Client: What is the target, and where is the site?

Consultant: It is a cyclic nucleotide-binding protein from Zavarzinia. The site is a largely helical surface, with hydrophobic patches bordered by polar and charged residues.

Client: Here is the target: MSLSEDAATLAGVPLFQGVDPARLKLIAFAAERQTVPAGTLLVRQGEAGDAVYVVLSGEASALVDAADGSTIRVGGVPAGTLFGEVALLADVPRTATVKADTEVAVLRLDADLFFDLVQEFPGVGIAVMRELARRLDRSTALLRDRR

And the starting minibinder, 65 residues long: SIKERLAVTLTLIIILLRIIEKFLKIADGEEREKILDIKKSVKENAEILKEAVKEHAAEEAEENQ

Backbone model:
């Protein structure tokens, strides 16, 4: 059952821990499932954001173009990971490019669906902030370890 | 490069603080306290970044001698 499997995947994402199973099925139904080949850019740095994504399978990389023209890999985006939320929550252009490293399947949640979830489930916003804080912790840990 | 890694880290701090402040405007009770704990962690990382910037500047000065 594709819908039930997608809902089960969403239930395993920390972001959705406070969301009941019936609501997860509705989210999976309302979302758009996409599958893309390796090398595809799922979102591009600097573009306007209109959706968030949940990785169902495969692996992607978050990449940032630096001012000197170099590209920095700032993290992995494995299955069970949400991405694209920063542009919507901070009301800024995409802050990173997300590139498929393998074939990747995602659920795409448009902005209306995402903000409805944040408003309806107080824990969703907190989970997003915690995930961003974990990314920050990893970034600063790399600064310490390089010494 | 270290300079570019410092810039990416600073950007993440600024963005995360902006998001935190938006949620603090409407949060109360237990939810507010959880968000304030996250903010404290972000501020601790900001101090780590500040020290790393100072060390990088000192290392550049040393190499130029």
């Amino acid at each position: 059952m594709s819908l039930s499997e997608d809902a089960a995947t969403l239930a395993g994402v920390p972001l959705f821990q406070g969301v009941d199973p019936a609501r997860l099925k509705l989210i999976a139904f309302a979302a758009e499932r996409q599958t893309v080949p390796a090398g595809t850019l799922l979102v591009r740095q600097g573009e306007a954001g209109d959706a968030v994504y949940v990785v169902l399978s495969g692996e992607a990389s978050a990449l940032v173009d630096a001012a000197d023209g170099s590209t920095i890999r700032v993290g992995g985006v494995p299955a069970g990971t949400l991405f694209g939320e920063v542009a919507l929550l901070a009301d800024v252009p995409r802050t990173a490019t997300v590139k498929a490293d393998t074939e990747v399947a995602v659920l795409r949640l448009d902005a209306d669906l995402f903000f409805d979830l944040v408003q309806e489930f107080p824990g969703v916003g907190i989970a997003v902030m915690r995930e961003l804080a974990r990314r920050l912790d990893r970034s600063t840990a790399l600064l310490r370890d390089r010494r | 490069s270290i300079k570019e890694r410092l810039a990416v880290t600073l950007t993440l701090i600024i963005i995360l603080l902006r998001i935190i402040e938006k949620f603090l405007k409407i949060a109360d009770g237990e939810e507010r306290e959880k968000i304030l704990d996250i903010k404290k962690s972000v501020k601790e990382n900001a101090e780590i970044l500040k020290e790393a910037v100072k060390e990088h500047a000192a290392e550049e000065a040393e190499e130029n001698q």

Consultant: All structures and binding changes here are computed, and none has been checked by measurement. Residues we discuss numbered up to 65 are the binder's; higher numbers are the target's.

Client: What does F23->M do, in the binder's first helix?

Consultant: It gives a predicted gain. Methionine keeps phenylalanine's contacts with target V118, G125 and M129, trading L89 for P122. Its flexible chain may fit this hydrophobic patch better than a rigid ring. This becomes the working design.

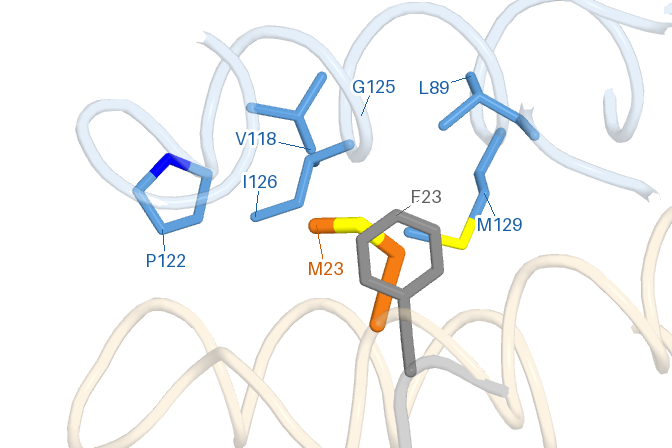
F23->M near target V118, P122 and M129, with the old side chain gray, the new one orange and target residues blue. Only one of the repeated predictions is pictured each time, with dashes for its possible hydrogen bonds; only those that persist from model to model count as bonds in the text.

Client: And E4->N + I15->V + K22->L + I35->F?

Consultant: The predicted loss is large. The shorter V15 keeps target A90 but loses V86, N4 and L22 make no lasting contact, and F35 finds no new partners. Thinner packing may contribute, but no substitution is isolated.

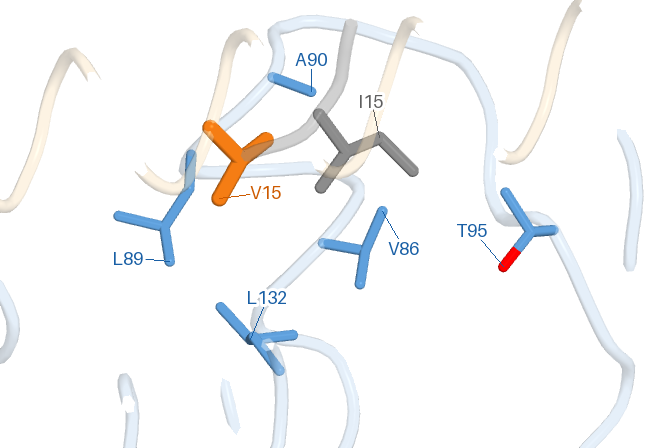
I15->V near target V86 and A90.

Client: What about K22->I + E31->Y + K34->Q + N45->T?

Consultant: That brings a predicted loss. In the second helix, Q34 replaces a like-charge encounter with target R130 by a hydrogen bond, but T45 loses asparagine's bonds to D137 and T140, perhaps outweighing it. I22 and Y31 add no partners.

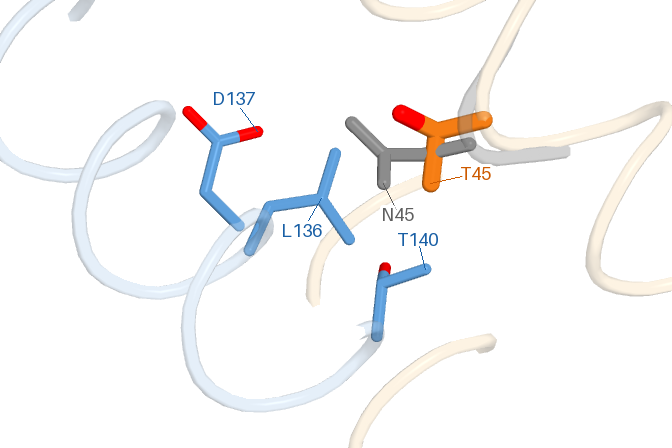
N45->T near target L136, D137 and T140.

Client: How does L12->V + L16->K + I20->M + I38->M fare?

Consultant: It shows a large predicted loss, with no reliable placement on the target. Binder L16 normally lies against target M129, L132 and L136, where burying lysine's charge could be costly. Shortening L12 might also weaken packing on R135 and L136.

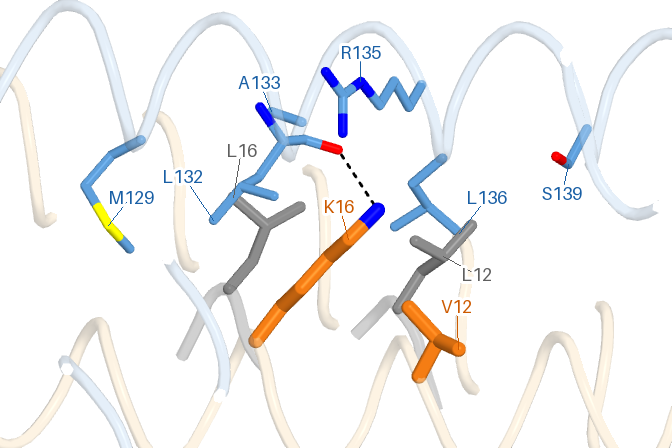
L16->K + L12->V near target M129, L132 and L136.

Client: What happens with E31->D?

Consultant: Predicted binding is essentially unchanged. Both acids rest against target P122 and I126, so the extra length seems unnecessary. The working design keeps glutamate.

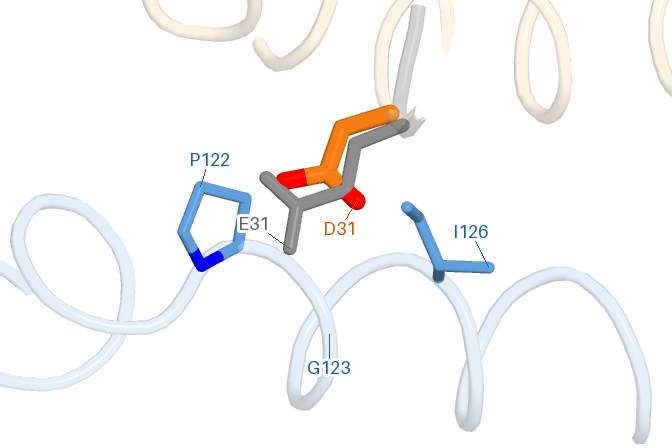
E31->D near target P122 and I126.

Client: And N45->T alone?

Consultant: A large loss is predicted. Threonine still touches target L136 and T140, but the hydrogen bonds to D137 and T140 disappear, suggesting that asparagine's amide has the reach and geometry they need. The earlier combination containing T45 loses less, so its other substitutions may partly compensate.

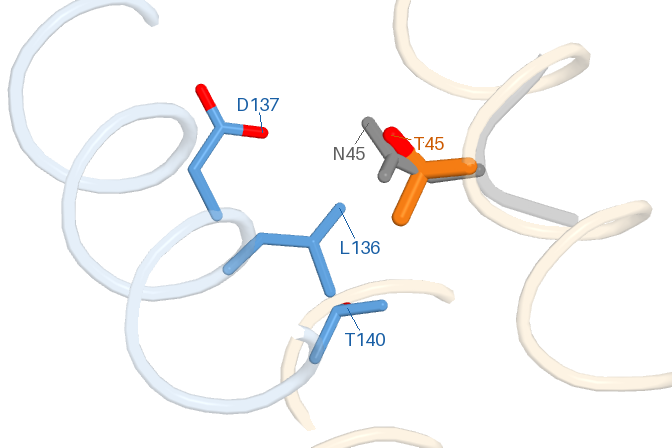
N45->T beside target D137 and T140.

Client: What of L6->F + L16->W + R18->M + A52->S?

Consultant: The predicted loss is large, and no dependable binding arrangement emerges. Tryptophan may crowd the space L16 fills, while methionine cannot reproduce binder R18's salt bridge to target D91 or its hydrogen bonds to the A90 and D91 backbone.

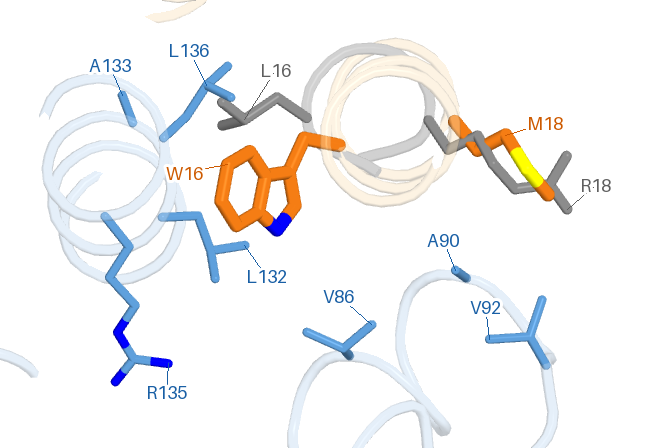
L16->W + R18->M near target A90, V92, L132 and L136.

Client: How about R18->T + I38->M + N45->V + I48->A?

Consultant: This design takes a large predicted loss. T18 merely touches target A90, V45 makes no hydrogen bonds, and A48 no longer reaches T140 or R144. M38 adds R130, but both helices lose polar anchors, a plausible cause.

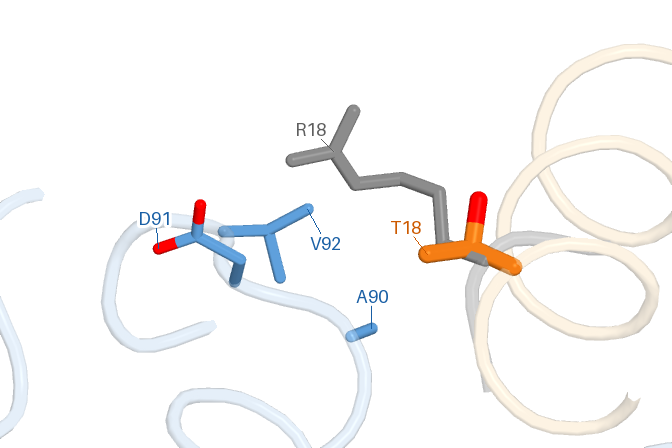
R18->T near target A90, D91 and V92.

Client: And K22->R + I35->V + E51->K + E63->A?

Consultant: Together they yield a predicted gain. Where lysine only grazes the target, R22 hydrogen-bonds to the L89 backbone and rests against L89 and F115. V35 keeps I126 and M129, while positions 51 and 63 stay off the interface. Arginine is a tempting explanation, but is not isolated. All four enter the working design.

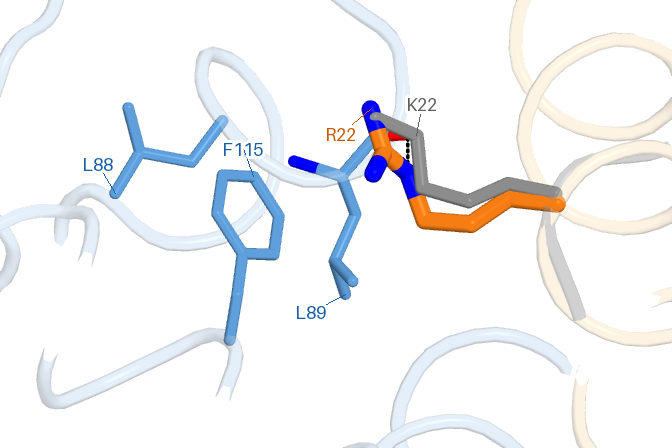
K22->R near target L88, L89 and F115.

Client: What does R22->W do?

Consultant: It produces a predicted loss. Tryptophan keeps target L89 and F115 and adds V118 and Q119, but loses the backbone hydrogen bond, and binder M23 loses V118. Broader contact apparently cannot repay those changes.

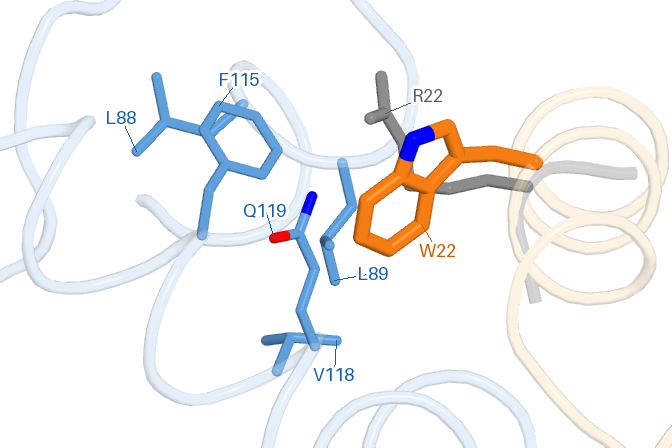
R22->W near target L89, F115, V118 and Q119.

Client: Consider L16->H + I38->M + N45->H + E59->Y.

Consultant: Expect a large predicted loss. H16 bonds to the target's M129 backbone but gives up L136, putting a polar ring in a hydrophobic patch. H45 retains the bond to D137 but not T140, and Y59 loses the salt bridge to R146. Any of these could outweigh M38's added contact with R130.

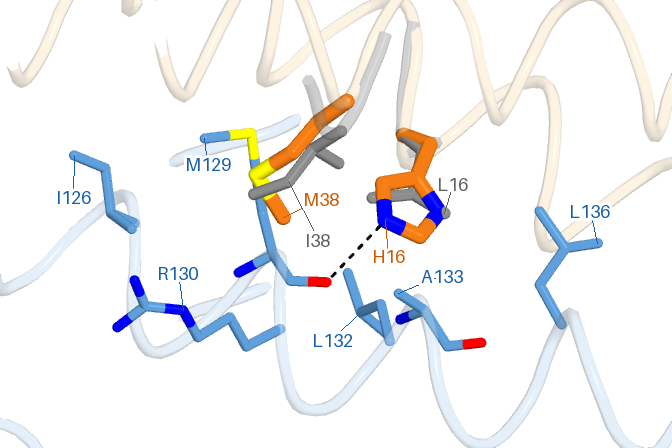
L16->H + I38->M near target M129, R130 and L136.

Client: And E4->I + I13->F + I26->N + A52->W?

Consultant: The result is a large predicted loss. I4 gains target A66 and I72, and W52 bonds to the L143 backbone. However, F13 only brushes L136, N26 leaves Q119 and P122, and binder R18 and R22 lose polar links. The new contacts may come at the expense of the overall fit.

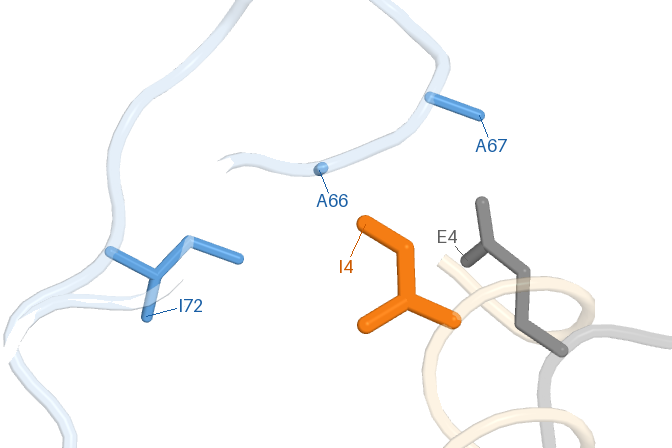
E4->I near target A66, A67 and I72.

Client: What about M23->L?

Consultant: Leucine gives a predicted loss. It keeps target G125 and M129 and adds I126, but loses V118 and P122. Like phenylalanine, it misses P122, which suggests that methionine's unbranched shape matters beyond hydrophobicity.

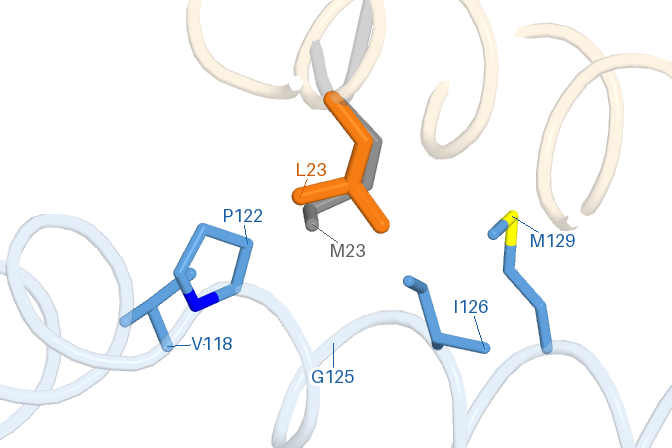
M23->L near target V118, P122 and I126.

Client: How does R18->Q + A27->L + V35->L + I48->F do?

Consultant: A large predicted loss follows. F48 adds target L143, L35 keeps the same partners, and L27 skims I126. But neutral Q18 loses all of arginine's hold on A90, D91 and V92, and binder T9 loses its bond to S139, both plausible contributors.

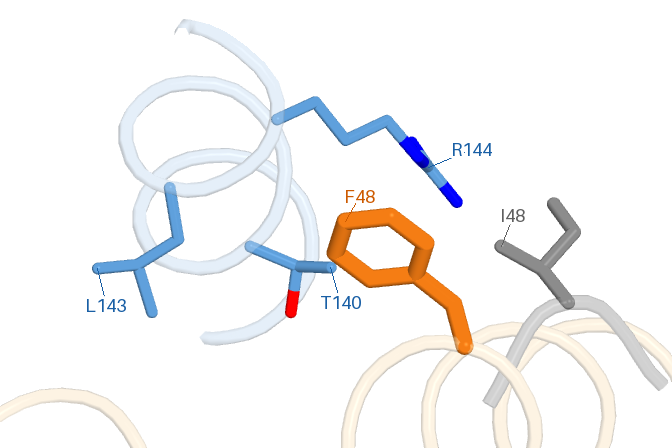
I48->F near target T140, L143 and R144.

Client: And L6->F + L12->H + I13->V + E31->M?

Consultant: Here the predicted loss is large. F6, V13 and M31 keep their partners, but H12 loses target R135 and scarcely meets L136, which binder L16 also loses. A polar ring at position 12 may disturb this hydrophobic cluster.

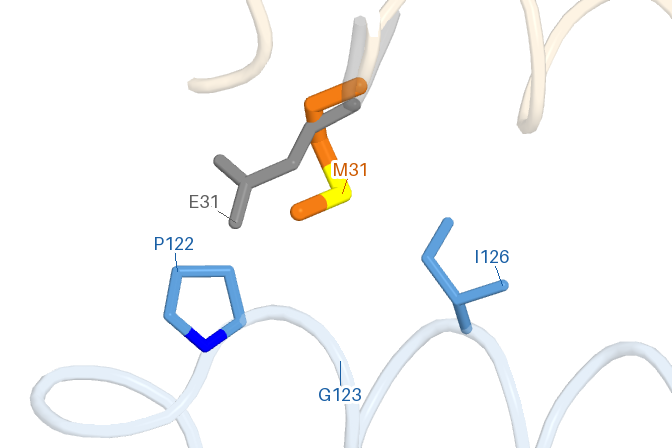
E31->M near target P122 and I126, with the old binder laid onto the new pose.

Client: What comes of I19->L + R22->P + I38->M + E59->L?

Consultant: They bring a large predicted loss. L19 drops target A90, P22 loses L89 and F115, and L59 cannot pair with R146, although M38 adds R130. Proline may also distort the first helix, consistent with binder R18 losing its salt bridge.

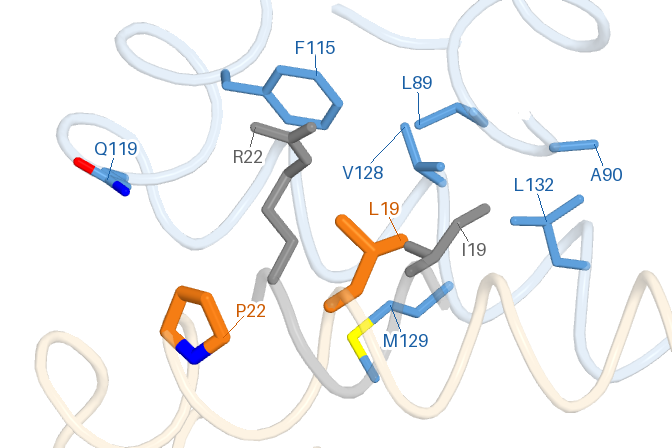
I19->L + R22->P near target L89, A90 and F115.

Client: And L12->F + M23->R + N45->F + L49->F?

Consultant: The outcome is a large predicted loss, leaving the binder's position uncertain. Arginine would bring charge into the patch around target V118 and M129, and F45 cannot make asparagine's hydrogen bonds. The added rings might also crowd the interface.

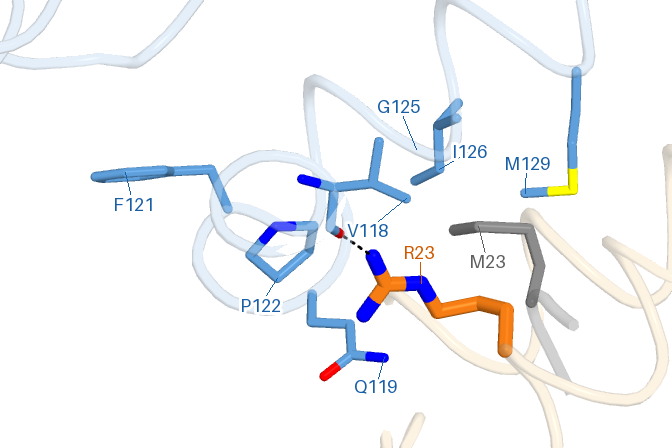
M23->R near target V118, P122 and M129.

Client: What does I13->V do alone?

Consultant: It makes no appreciable predicted difference. Valine still reaches target L136, so this substitution alone seems unlikely to explain the earlier loss in combination. The working design keeps isoleucine.

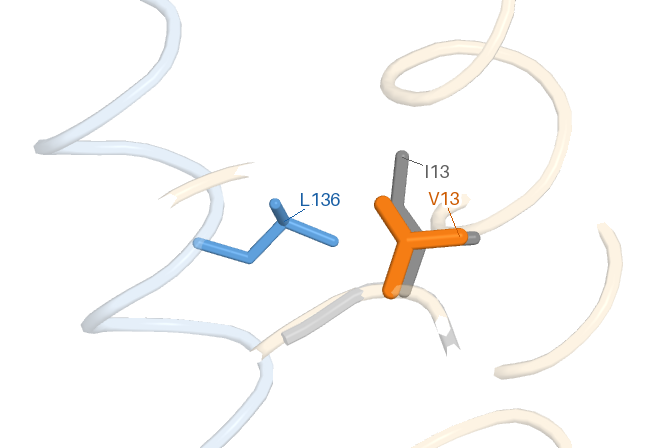
I13->V beside target L136.

Client: Which design is best overall?

Consultant: The one carrying K22->R + F23->M + I35->V + E51->K + E63->A, with a confidently modelled interface and a large predicted gain over the start. Its sequence is: SIKERLAVTLTLIIILLRIIERMLKIADGEEREKVLDIKKSVKENAEILKKAVKEHAAEEAEANQ

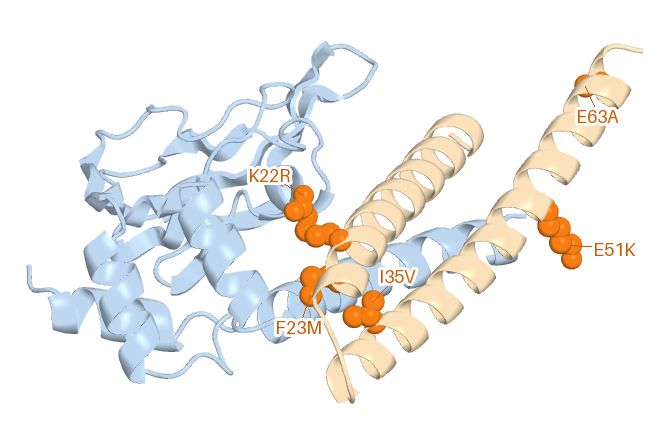
The final complex, with the target pale blue, the binder pale orange and side chains that differ from the start as orange spheres.

Client: So what does this target want from a binder?

Consultant: The predictions favor aliphatic side chains at binder positions 12, 15, 16 and 19, covering target V86, L89, M129, L132 and L136, with methionine at 23 reaching V118 and P122. Around that core they favor polar anchors: N45 for target D137 and T140, R18 for D91 and nearby backbone, R22 for the L89 backbone, and possibly E59 for R146. Single substitutions support the choices at 22, 23 and 45; the rest is inferred from combinations and contacts. Positions 13 and 31 tolerate slightly shorter, similar residues.

The predictions discourage charged, polar or bulky aromatic residues in the core, proline within the first helix, and trading a well-placed hydrogen bond for more hydrophobic contact.